# Antibody Fv designs against a Methylobacterium YcfA family protein

Target, a YcfA family protein from Methylobacterium: MAPKQRSRKTRDVLSMLAKDGWFVARKGPGDHVQYKHPTKPGKVTVDGGASEIPTGTLHNIYRQAGWEW

Starting Fv, numbered sequentially along each chain: VH: QVQLVQSGAEVKKPGASVKVSCRASGYTFTNYGLSWVRQAPGQGLEWMGWIFTKNGDTDYSQKLQGRVTMTTDTSTNTVYMELRTLQSDDTAVYYCARLEPVRDEFLTSYSMDVWGQGTTVTVSS VL: DVVMTQSPLSLPVTLGQPASISCRSSQSLLLYGRNIGLNWFQQGPGQSPRRLIYKVSNRASGVPDRFSGSGSGTDFTLKISRVEAEDVGVYYCMQYQFGPYTFGGGTKVEIK

All structures and binding effects described here were computed, and none were measured.

Design 1. Glutamate in place of both heavy Asp57 and heavy Tyr110 gave what was likely a far poorer binder than the starting design. In the starting complex, Asp57 formed a salt bridge with target Lys36, while Tyr110 lay against target Phe23 and Pro38 and hydrogen-bonded to the Gly21 backbone. The variant could not be placed reliably on the target. A charge beside that nonpolar patch may have been costly, but the swaps were not tested separately. The starting sequence remained the working design.

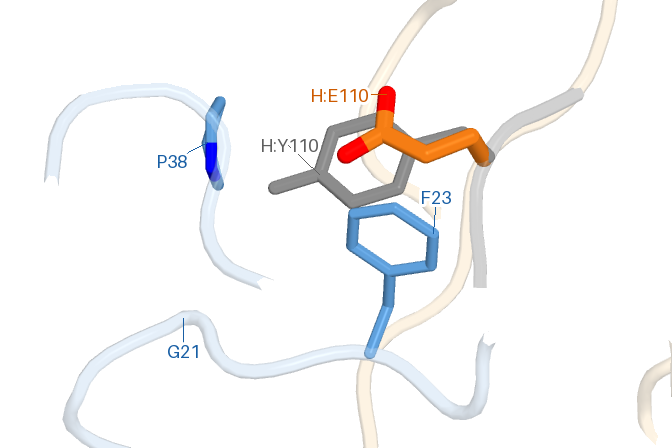
Glutamate in place of heavy Tyr110, overlaid on the earlier pose near target Gly21, Phe23 and Pro38, with the old side chain gray, the new one orange and target residues blue. Dashes in these pictures mark polar contacts in a single prediction; the text counts only contacts that most of the models share.

Design 2. With isoleucine in place of heavy Asp57 and glutamate in place of light Gly99, modelled binding rose. Position 57, in heavy CDR2, traded its salt bridge for contact with target Thr39 and Lys40. Glu99, in light CDR3, kept glycine's backbone hydrogen bond to target Ala25, added contact with that residue and paired with Lys36. Heavy Asp59 switched from target Arg26 to Lys36, and heavy Asn55 gained a hydrogen bond to the Thr39 backbone. The basic patch thus still had acidic partners, which may have freed position 57 to be nonpolar. Neither swap could be credited alone, and both entered the working design.

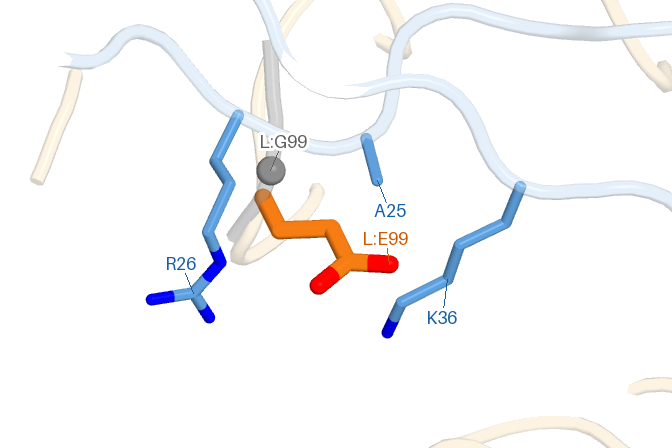
Glutamate in place of light Gly99, with target Ala25, Arg26 and Lys36.

Design 3. Valine in place of light Tyr32 was predicted to make binding much weaker. This CDR1 tyrosine had rested against Leu14 of the target helix and hydrogen-bonded to Tyr35 on a strand. The valine variant yielded no dependable model of the complex. A short, branched side chain with no polar group presumably could not span the two sites. Tyr32 was kept.

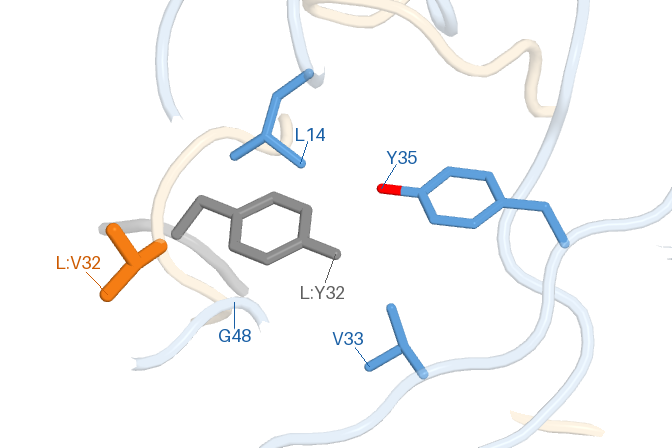
Valine in place of light Tyr32, overlaid on the earlier pose near target Leu14, Val33, Tyr35 and Gly48.

Design 4. The variant with asparagine in place of light Tyr32 was expected to bind less tightly than the working design. Asparagine still touched target Leu14 but missed the hydrogen bond to Tyr35. Taken with the valine result, this suggested that the site needed tyrosine's reach as well as a polar tip. The swap was dropped.

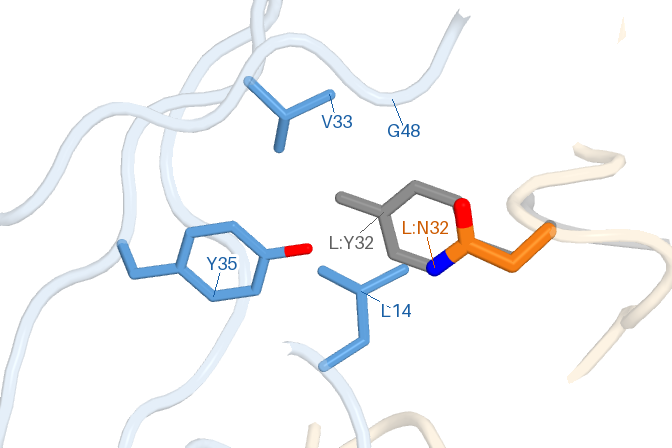
Asparagine in place of light Tyr32, with target Leu14, Val33, Tyr35 and Gly48.

Design 5. With isoleucine in place of light Phe98, the Fv plausibly bound worse, going by the prediction. The CDR3 phenylalanine had lain against target Val24 and Lys27, whereas isoleucine met Arg26 and Lys27 and left Val24. Heavy Phe52 also lost target Phe23. New contacts from heavy Asp59 to Lys36 and light Leu31 to Lys27 apparently did not compensate. A broad ring seemed to suit this strand better, and Phe98 stayed.

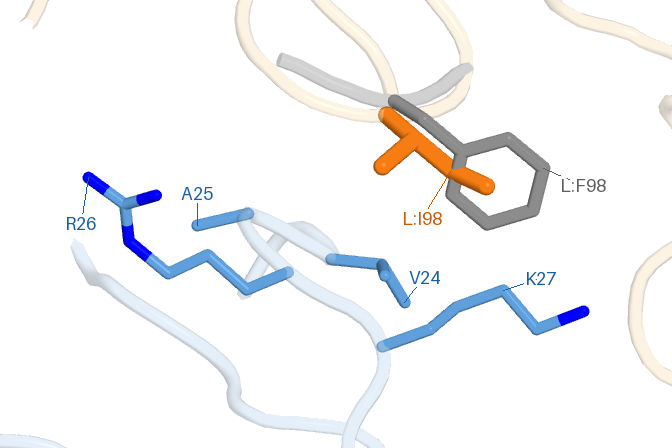
Isoleucine in place of light Phe98, with target Val24, Ala25, Arg26 and Lys27.

Design 6. With isoleucine in place of heavy Leu107 and tryptophan in place of light Phe98, computed binding surpassed that of the working design. Tryptophan held on to target Val24 and Lys27 and extended to Arg26 and Val33, which light Tyr32 now touched too. Position 107 only grazed target Ala18 and Val24 with either side chain. Heavy Tyr110 lost its Gly21 hydrogen bond and its Pro38 contact. The larger ring, able to cover both valines and the stems of the basic residues, offered a plausible explanation, though its effect was not isolated. Both swaps were carried forward.

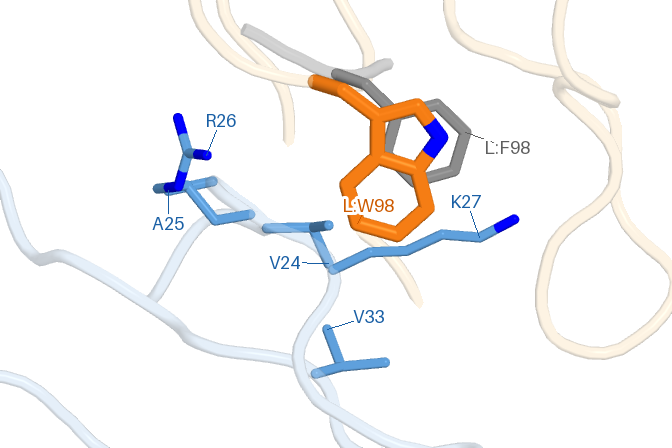
Tryptophan in place of light Phe98, with target Val24, Ala25, Arg26, Lys27 and Val33.

Design 7. Valine in place of heavy Ile107, together with phenylalanine in place of light Tyr101, produced a far poorer predicted binder. Valine still brushed target Ala18 but no longer Val24, and position 101 lost its faint contact with Phe23 and Val24. Light Tyr32 left Val33, while heavy Thr108 gained Gly21 and heavy Tyr110 recovered Gly21 and Pro38. These small shifts did not explain so large a drop or show which swap caused it. Neither was kept.

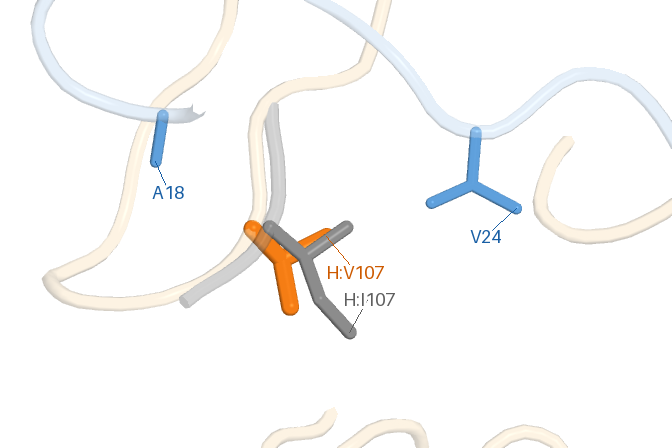
Valine in place of heavy Ile107, with target Ala18 and Val24.

Design 8. Leucine was tried in place of heavy Tyr110, and binding rose in the model. By this stage the CDR3 tyrosine touched only target Phe23, and leucine did the same, so the contacts alone did not account for the gain. With its hydroxyl no longer bonded to the target, tyrosine may have fitted less well than a compact, purely nonpolar side chain. Leu110 joined the working design.

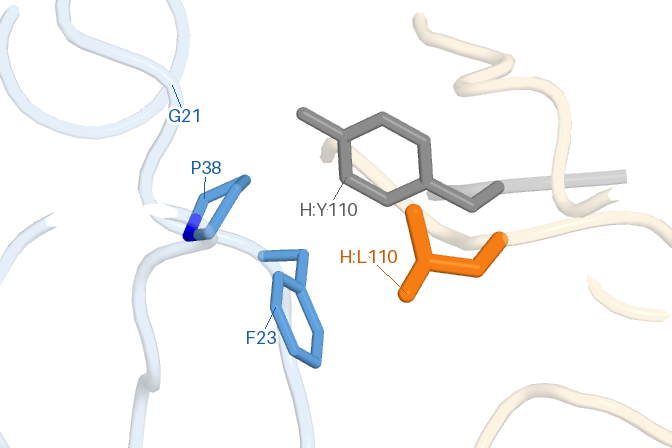
Leucine in place of heavy Tyr110, with target Gly21, Phe23 and Pro38.

Design 9. On this prediction, tyrosine in place of heavy Phe106 made little difference to binding. Both rings lay along the target helix at Arg11, Leu14 and Ser15, and the added hydroxyl found no hydrogen bond with the target. Heavy Ile57 lost contact with Thr39 at no evident cost. The working design kept Phe106.

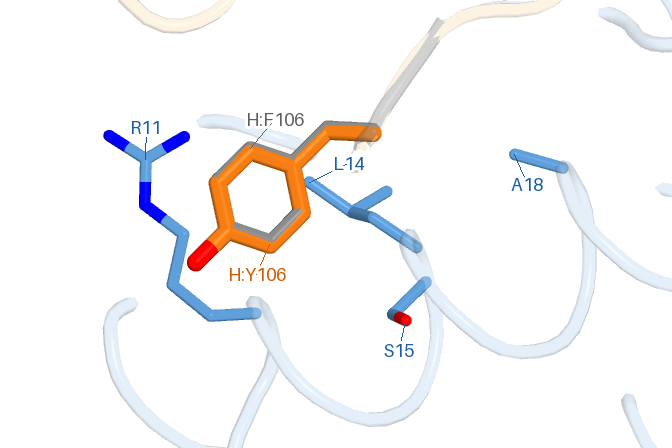
Tyrosine in place of heavy Phe106, with target Arg11, Leu14, Ser15 and Ala18.

Design 10. The variant with leucine in place of light Tyr101 was modelled to bind about as tightly as the working design. Neither side chain touched the target consistently, which probably explained the tolerance, and heavy Ile57 again slipped off Thr39. The result hinted that Val107 had been the trouble in design 7, but the replacement at 101 and the background both differed. Tyr101 was retained.

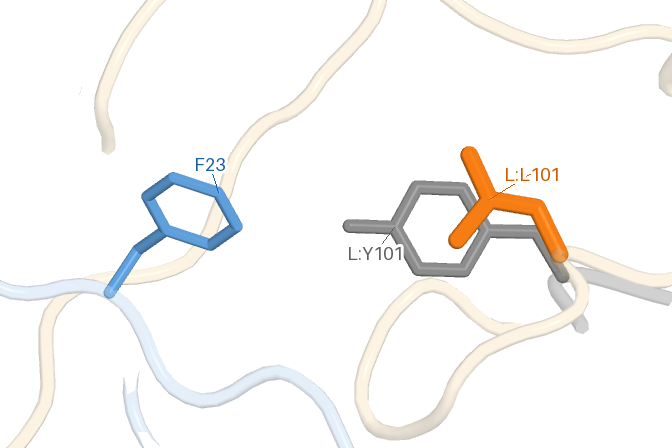
Leucine in place of light Tyr101, with target Phe23.

Design 11. With isoleucine in place of heavy Thr108, the Fv was predicted to bind better. In the working design, this CDR3 threonine touched target Phe23 and made a backbone-to-backbone hydrogen bond with Val24. Isoleucine preserved both and also reached Ala18 and Gly21. Heavy Asn55 settled against Thr39, while light Tyr32 lost Val33. Isoleucine has threonine's branched shape, which favors an extended backbone, and its extra nonpolar bulk likely filled the space between the target's helix and strand. The swap was adopted.

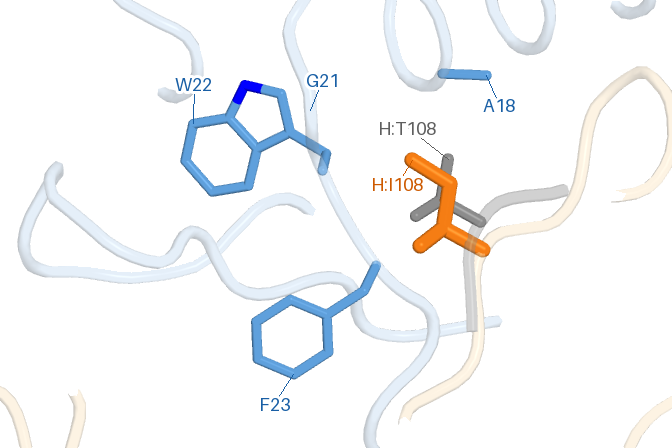
Isoleucine in place of heavy Thr108, with target Ala18, Gly21, Trp22 and Phe23.

Design 12. With asparagine in place of light Leu31, predicted binding trailed that of the working design. Leucine had sat against target Val24, whereas asparagine only skimmed Val24, Val33 and Tyr35. The neighboring light Tyr32 also lost its hydrogen bond to Tyr35, as had happened at that position in design 4. Leu31 probably both covered a nonpolar spot and helped position the tyrosine, and it was kept.

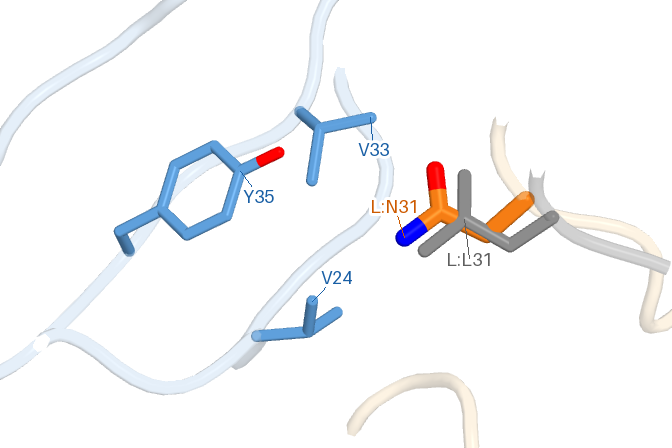
Asparagine in place of light Leu31, with target Val24, Val33 and Tyr35.

Design 13. Threonine in place of heavy Phe52 and tyrosine in place of heavy Ile108 made a far poorer binder by prediction. Phe52 had covered target Phe23 and Pro38. Threonine stayed on Pro38 and hydrogen-bonded to its backbone but gave up Phe23. Tyr108 retained isoleucine's contacts and added target Trp22. Lost aromatic contact at Phe23 or crowding at position 108 could have outweighed these additions, and the pair could not be disentangled. Both swaps were discarded.

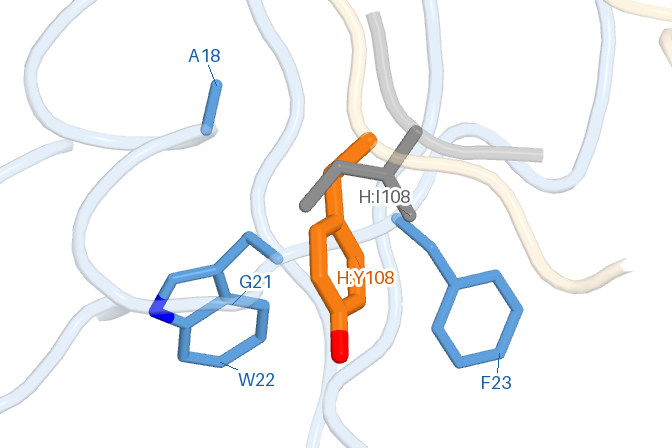
Tyrosine in place of heavy Ile108, with target Ala18, Gly21, Trp22 and Phe23.

Design 14. When histidine was tried in place of heavy Arg103, modelled binding held steady. The CDR3 arginine had hydrogen-bonded to the backbone of target Ala18, while histidine made no lasting contact. That bond appeared to contribute little, perhaps because water could replace it. The working design was unchanged.

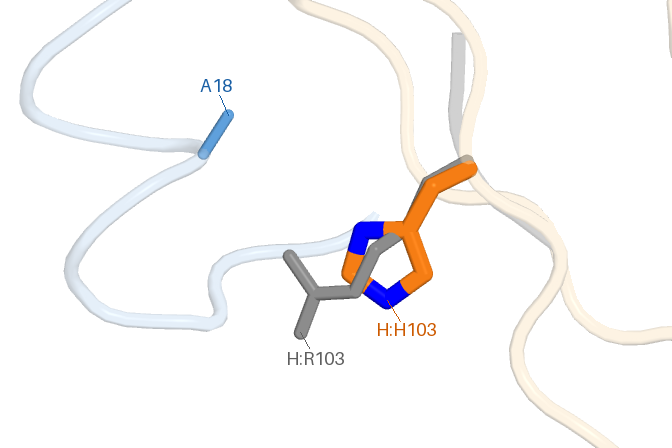
Histidine in place of heavy Arg103, with target Ala18.

Design 15. Tyrosine in place of heavy Arg103 was predicted to leave binding about the same. It too gave up the bond to target Ala18 without gaining a stable contact, supporting the view that this position mattered little. Arg103 stayed.

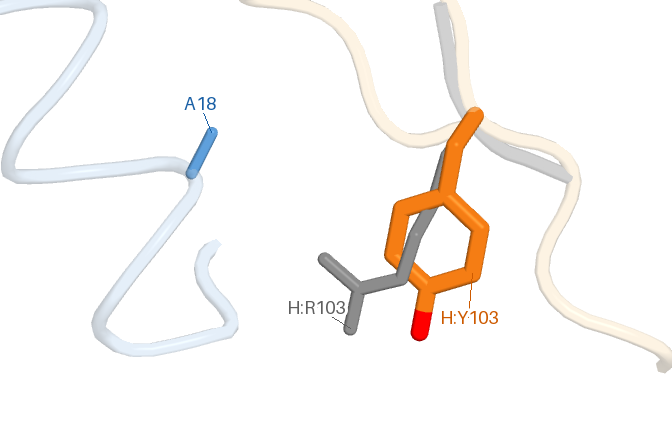
Tyrosine in place of heavy Arg103, with target Ala18.

Design 16. The variant with proline in place of heavy Phe106 was computed to bind about as tightly as the working design. Proline kept target Leu14 but lost Arg11 and Ser15, while heavy Glu105 moved against Ser15 and hydrogen-bonded to it. That may have offset the loss, or Leu14, which every residue tried here touched, may have been the contact that mattered. The swap was not adopted.

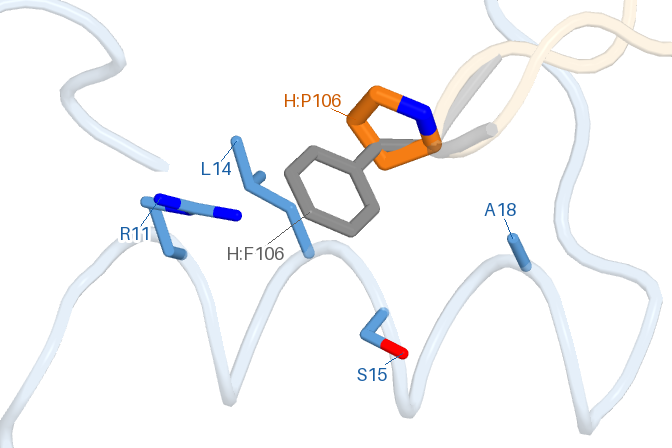
Proline in place of heavy Phe106, with target Arg11, Leu14, Ser15 and Ala18.

The best overall was design 11, which had a confidently modelled interface and was predicted to bind far better than the start. It carried heavy Ile57, Ile107, Ile108 and Leu110, with light Trp98 and Glu99.

Final sequence: VH: QVQLVQSGAEVKKPGASVKVSCRASGYTFTNYGLSWVRQAPGQGLEWMGWIFTKNGITDYSQKLQGRVTMTTDTSTNTVYMELRTLQSDDTAVYYCARLEPVRDEFIISLSMDVWGQGTTVTVSS VL: DVVMTQSPLSLPVTLGQPASISCRSSQSLLLYGRNIGLNWFQQGPGQSPRRLIYKVSNRASGVPDRFSGSGSGTDFTLKISRVEAEDVGVYYCMQYQWEPYTFGGGTKVEIK

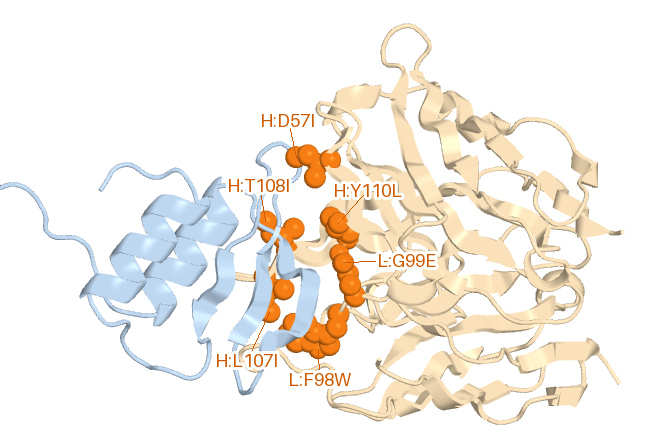
The final complex, with the target pale blue, the binder pale orange and side chains that differ from the start as orange spheres.

The predictions favored a largely nonpolar cover over the target strand from Phe23 to Lys27, anchored by backbone hydrogen bonds from heavy 108 to Val24 and light 99 to Ala25. Around target Phe23, they preferred isoleucine at heavy 108 and leucine at heavy 110, alongside the retained heavy Trp50 and Phe52. Around Val24, they favored leucine at light 31 and a large aromatic at light 98, with tyrosine at light 32 linking target Leu14 and Tyr35. Acidic side chains accompanied the basic patch: in the final model, light Glu99 paired with Arg26 and heavy Asp59 with Lys36, while heavy Ile57 lay against Thr39 and Lys40. Heavy 103, heavy 106 and light 101 tolerated the single swaps tried.

The predictions argued against smaller side chains at light 32 and 98 and a polar one at light 31. They also disfavored three combinations whose members were never isolated: glutamates at heavy 57 and 110, heavy Val107 with light Phe101, and heavy Thr52 with heavy Tyr108.